Mutating a nanobody against an oyster cystatin

The target is a cystatin domain-containing protein from Crassostrea: MFRQQEQKPQEPIRCGGLSDAKKADCETQAVIEEVRGDVENKLEKKLDSYDAVSYKTQIVAGTNYFVKVNAGDEYIHLRIFAPLPCSGNPKELAALQRGKAAEDEITYFE

The starting nanobody, numbered sequentially along its chain, is: QVQLVESGGGLVQAGGSLRLSCAASGSISDYNYMGWYRQAPGKQRELVAAIGQGEPPIYADSVKGRFTLSRDNAKNTVYLQMNSLKPEDTAVYYCNVQSMLDYWGQGTQVTVSS

Predicted structure:
């Protein structure tokens, strides 16, 4: 299965396509915990519920994780960039969509 | 869970060649990247070469044209063919598999004498 091998370019010149959706697990939860502070700052609230639901990946000289998160009153989609591990750079919250529903498909976003 | 077994390091004269191997087990089909990093004493770990799912390999500028990363899917193994070795290539070389978490090998020493 080489979905990336024949992908037409998305707008970024080196981007592969998004993967199929995968169910979140405890590792996914650990990843979104790394950026909880940034998420809460952007939402301007503390979250009592913050549960990874599913995600897609994109290979971009590192990995973009597009994660659906149940934030209690709403669902949110996060784009988290995980750099290659050569410099010890942390994962970073690169973008956030709020006001999502549980059934909204994860799609690419800047 | 991923387990990594590295081999192939050693002492070699400048201009020589070595081939590093990293056999991965477990969840290799879930990885995003697999590759090699190196660290010389007192320096930060740096990328040498990595291959992402469905992408051609990425190489550090310092090794392009001399090193080749390849994969044997039947053995779940990646190889780093290192040609035209230089003393500045001396380092501990680490295999890495990156999924949600990073998995590292124990490291193998490569020493290039002048």

All structures and binding outcomes here come from computer predictions, not from measurements.

The first variant is S99D, in CDR3, where the serine hydrogen-bonds through its backbone to target Y65. The mutation is predicted to be harmful, and the model finds no reliable placement for the nanobody. Target E27 lies nearby, so repulsion between two carboxylates is a plausible cause. The starting design remains the template, the best design so far.

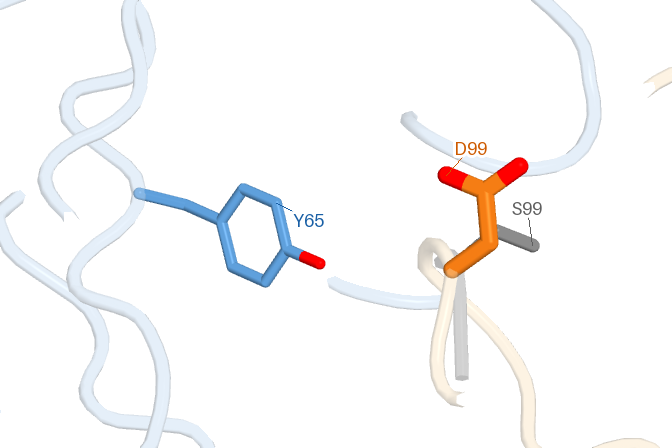
S99D near target Y65, with the old side chain in gray, the new one in orange and target residues in blue. These views use one predicted model apiece and draw its polar contacts as dashes; the text goes by what most predictions agree on, which may be fewer bonds.

G52V+Q53S changes two CDR2 residues that only graze target I59. Together they are predicted to weaken binding, and the binding mode becomes uncertain. Valine may be too bulky for the glycine's place, but its effect cannot be separated from that of shortening Q53.

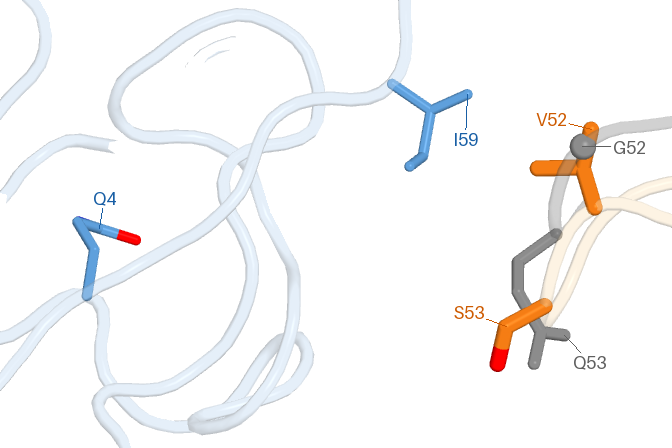
G52V+Q53S with target Q4 and I59.

Next comes Y33R+D102N. In CDR1, Y33 lies against target I59, A61, G62 and L84 and hydrogen-bonds to the backbone of A61 and G62, while D102 in CDR3 touches target P85. The pair is predicted to be damaging, leaving no dependable complex to inspect. A flexible, charged arginine may be a poor substitute for a ring on this largely nonpolar surface, though D102N could contribute.

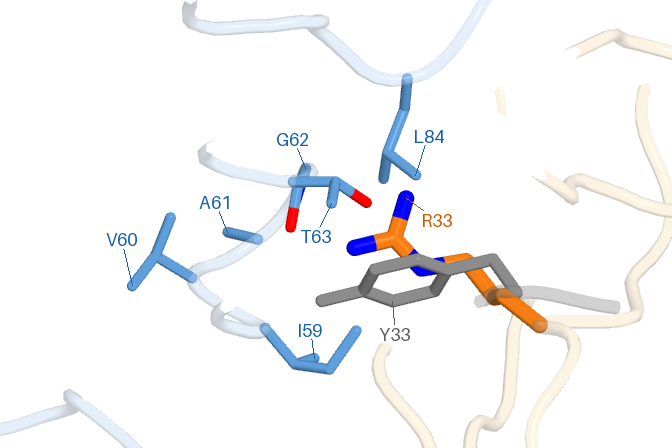
Y33R, laid onto the template's pose, with target I59 through T63 and L84.

I58Q+S99T replaces a CDR2 isoleucine resting on target A61 and the serine bonded to target Y65. This variant is predicted to be harmful, and its position on the target is unresolved. A lost hydrophobic contact or a branched side chain crowding CDR3 could be responsible.

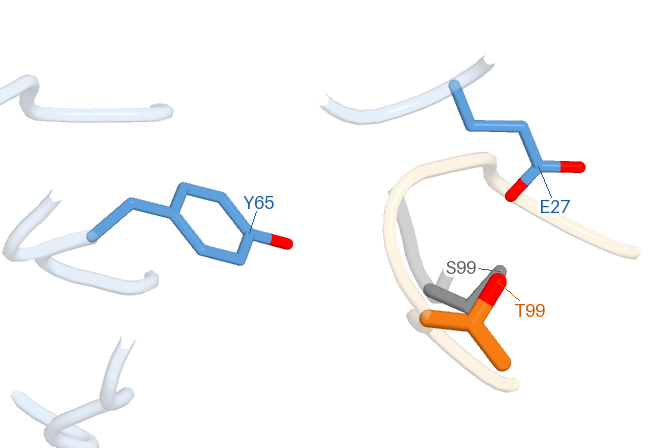
S99T with target E27 and Y65.

S99K puts a lysine in place of that same serine, with its backbone bond to target Y65. The mutation is predicted to strengthen binding and is carried into the template. The backbone bond persists and no new contact appears, so the contacts alone do not explain the gain. Attraction to target E27 is a reasonable guess, consistent with the loss seen for aspartate.

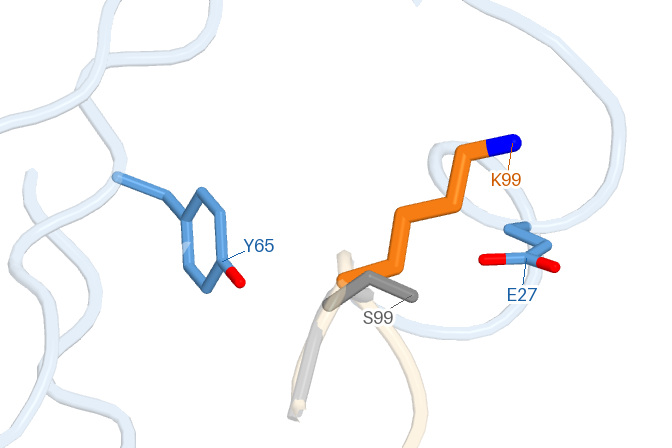
S99K with target E27 and Y65.

K99R+L101F exchanges the new lysine, bonded to target Y65, and a CDR3 leucine that touches target E27. The combination is predicted to be harmless but no better, so the template keeps K99 and L101. R99 retains the backbone bond and forms a salt bridge with target E27, and F101 spreads across the target's helix at E27, A30 and V31. The backbone of nanobody M100 also bonds to target K91. Added contacts need not pay off, perhaps because burying charges and ordering long side chains carry costs.

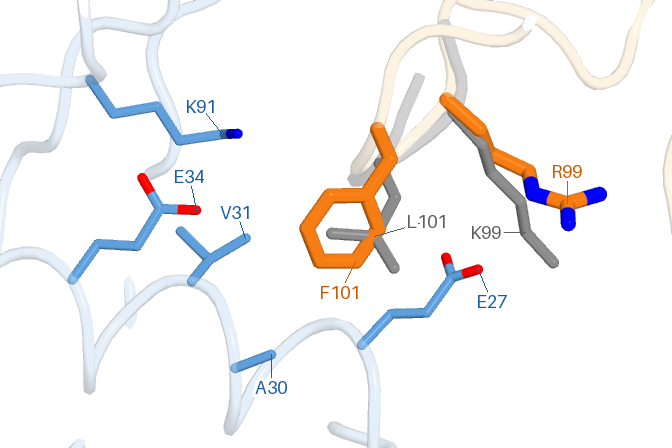
K99R+L101F with target E27, A30, V31, E34 and K91.

E55R+K99S reverses the charge of a CDR2 glutamate lying against target I59 and restores serine at the position bonded to target Y65. This variant is predicted to strengthen binding greatly and becomes the template. R55 reaches both I59 and V60 of the target, and S99 keeps the backbone bond. CDR1 also resettles: Y31 gains contacts with target L18, S19 and T57, N32 lets go of target I59 and Y65, and Y33 now bonds to the backbone of target V60. This design differs from the start only by E55R, so the large gain over the start belongs to that arginine. Its long side chain may cover the hydrophobic loop better and favor the new seating of CDR1.

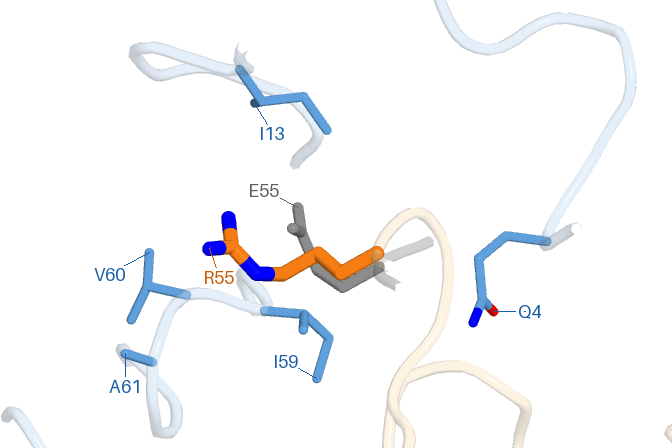
E55R, with the old binder laid onto the new pose, beside target Q4, I13, I59, V60 and A61.

N96I alters a residue at the base of CDR3 that just brushes target P85. It is predicted to be very damaging. The isoleucine does settle against P85, but the nanobody shifts: framework Y37 bonds to the backbone of that proline, N32 returns to target I59 and Y65, and Y31 loses its hold on target L18, S19 and T57. A local improvement in fit seems to cost a better arrangement elsewhere.

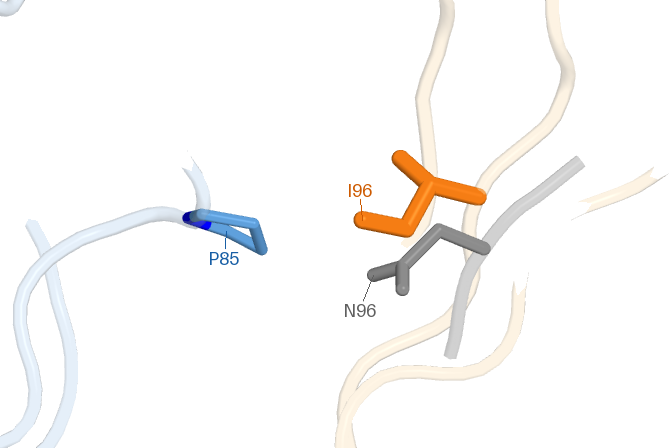
N96I with target P85.

In S99G+M100L, the serine bonded to target Y65 changes along with a CDR3 methionine nestled among target E27, T28, V31, Y55 and Y65. The prediction is that binding weakens. G99 keeps the backbone bond, and L100 touches the same residues as methionine while adding a backbone bond to Y65. The contacts do not account for the loss; glycine may loosen the loop, or branched leucine may fit the pocket less well.

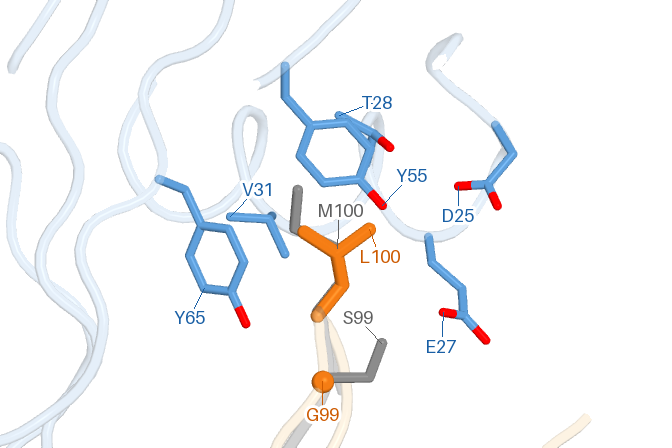
S99G+M100L with target D25, E27, T28, V31, Y55 and Y65.

D102E lengthens the acidic side chain touching target P85 by one methylene. The change is predicted to be harmful. E102 still meets P85, but nanobody Q98 loses a hydrogen bond to target T63, and framework W104 loses contact with target C86. The shorter aspartate probably helps hold CDR3 in a shape that supports these neighbors.

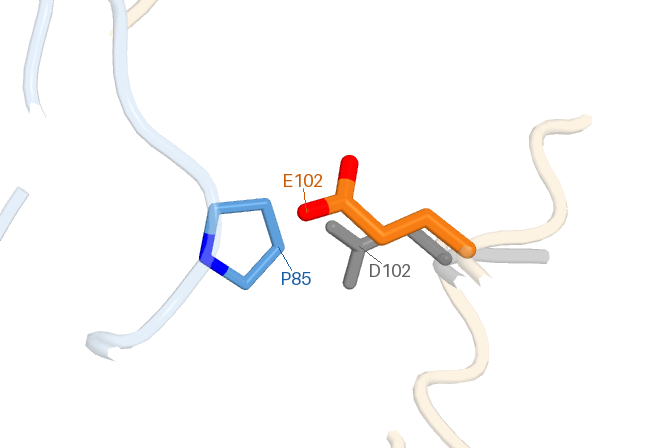
D102E with target P85.

Y33F+I51L removes the hydroxyl from the tyrosine that lies on target I59, G62 and L84 and bonds to the backbone of V60. It also changes I51, a CDR2 residue with no lasting target contact. The pair is predicted to weaken binding sharply. The nanobody moves, and F33 ends up on target L84 and P85 without the hydrogen bond, while L51 stays clear of the target. Nanobody L47 meets target C86 and R55 bonds to the backbone of target G62, but the Y31 contacts disappear. The hydroxyl may fix the ring's position, although an internal effect of I51L cannot be excluded.

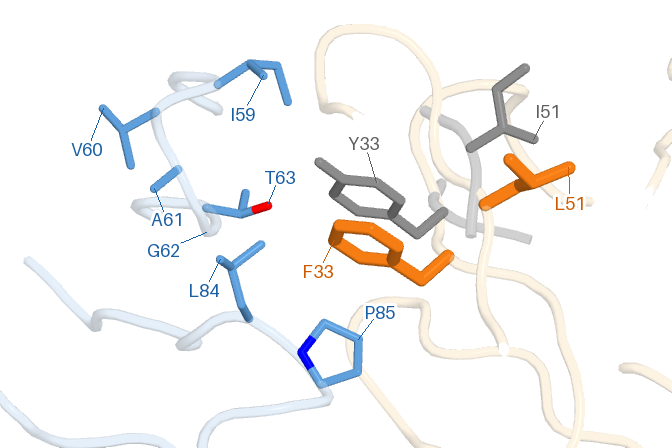
Y33F+I51L with target I59 through T63, L84 and P85.

P56L+Q98K swaps a CDR2 proline that makes no consistent target contact and a CDR3 glutamine that hydrogen-bonds to target T63 and the backbone of P83. This is predicted to be highly damaging, and no trustworthy complex emerges. Glutamine can both donate and accept hydrogen bonds, whereas lysine only donates and brings a charge. That mismatch could explain the result, as could losing the proline's restraint on CDR2.

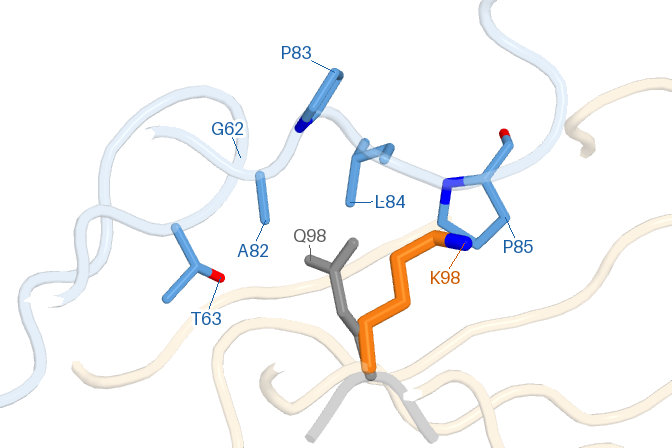
Q98K, laid onto the template's pose, with target G62, T63 and A82 through P85.

G52R puts a long, charged side chain on the glycine that skims target I59. It is predicted to be very harmful, and the model cannot settle on a binding mode. Since the variant containing valine here also lost ground, the position probably has little room for a side chain or needs glycine's backbone freedom.

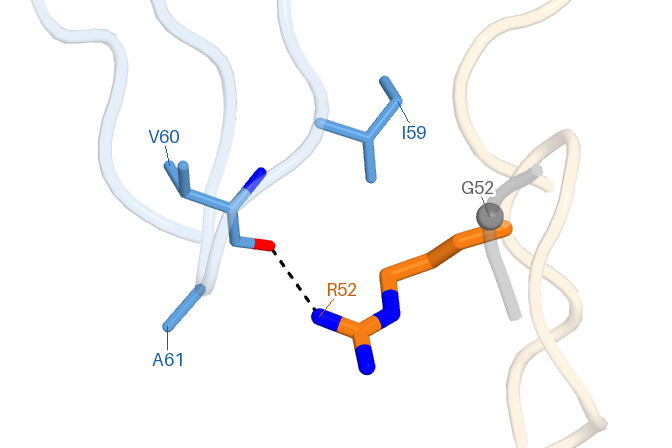
G52R with target I59, V60 and A61.

R55L+M100L places leucine at the arginine covering target I59 and V60 and at the methionine between the target's helix and its Y55 and Y65. Binding is predicted to weaken greatly. L55 touches only I59, while L100 keeps the pocket contacts and adds a backbone bond to target Y65. The nanobody shifts, with N32 back on target I59 and Y65 and Y31 detached. The earlier variant containing M100L kept Y31 in place, which points to R55L as the likelier cause of this shift.

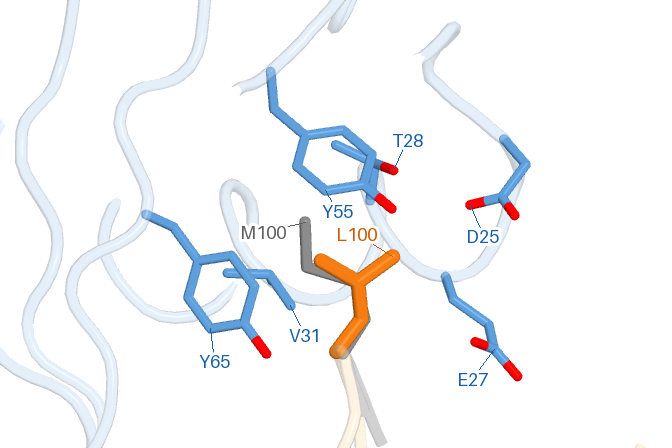
M100L with target D25, E27, T28, V31, Y55 and Y65.

G54V+R55W adds bulk at a CDR2 glycine with no regular target contact and at the arginine lying across target I59 and V60. The variant is predicted to be severely damaging, and its placement is unreliable. Valine may strain the loop, or a rigid indole may be unable to follow arginine's path.

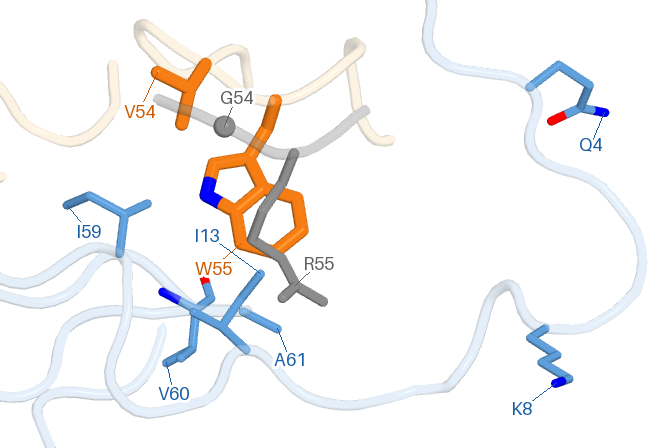
G54V+R55W with target Q4, K8, I13, I59, V60 and A61.

R55K keeps the positive charge on the residue contacting target I59 and V60. The mutation is predicted to weaken binding. Lysine retains I59 but loses V60, suggesting that charge alone is insufficient and that arginine's reach and flat guanidinium group matter.

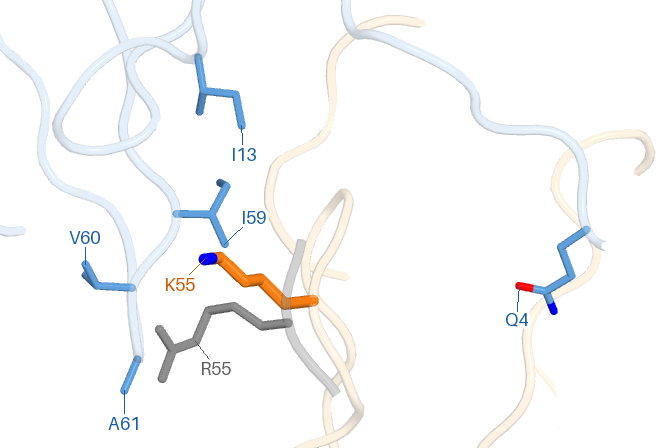
R55K with target Q4, I13, I59, V60 and A61.

The best design overall carries only E55R, since S99K was later reverted. It has a confidently modelled interface and is predicted to bind far better than the start: QVQLVESGGGLVQAGGSLRLSCAASGSISDYNYMGWYRQAPGKQRELVAAIGQGRPPIYADSVKGRFTLSRDNAKNTVYLQMNSLKPEDTAVYYCNVQSMLDYWGQGTQVTVSS

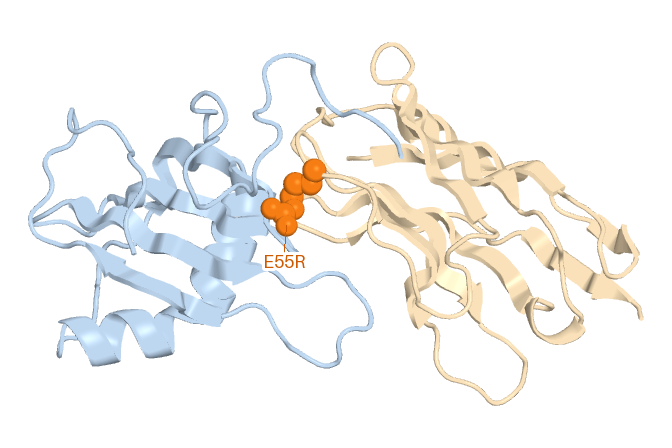
The final complex, with the target in pale blue, the nanobody in pale orange and the side chain that differs from the start as orange spheres.

The predictions favor a nanobody that covers the target's I59 to G62 segment with arginine at position 55 and tyrosine at 33, while nanobody Y31 rests on target L18, S19 and T57. In CDR3, they favor glutamine at 98 for hydrogen bonds to target T63 and P83, and methionine at 100 for the pocket by target Y55 and Y65. Position 99 bonds to target Y65 through its backbone; serine serves, and lysine helped in the starting design but was not tried alongside R55. Nanobody Y37 and W104 cover target P85 and C86, with a short aspartate at 102 beside them.

The predictions argue against an acid at nanobody position 99, bulk at 52, isoleucine at 96, glutamate at 102 and even lysine in place of R55. Above all, they disfavor changes that reseat the nanobody: each variant that pulled Y31 off the target is predicted to bind far more weakly, whatever contacts it gained.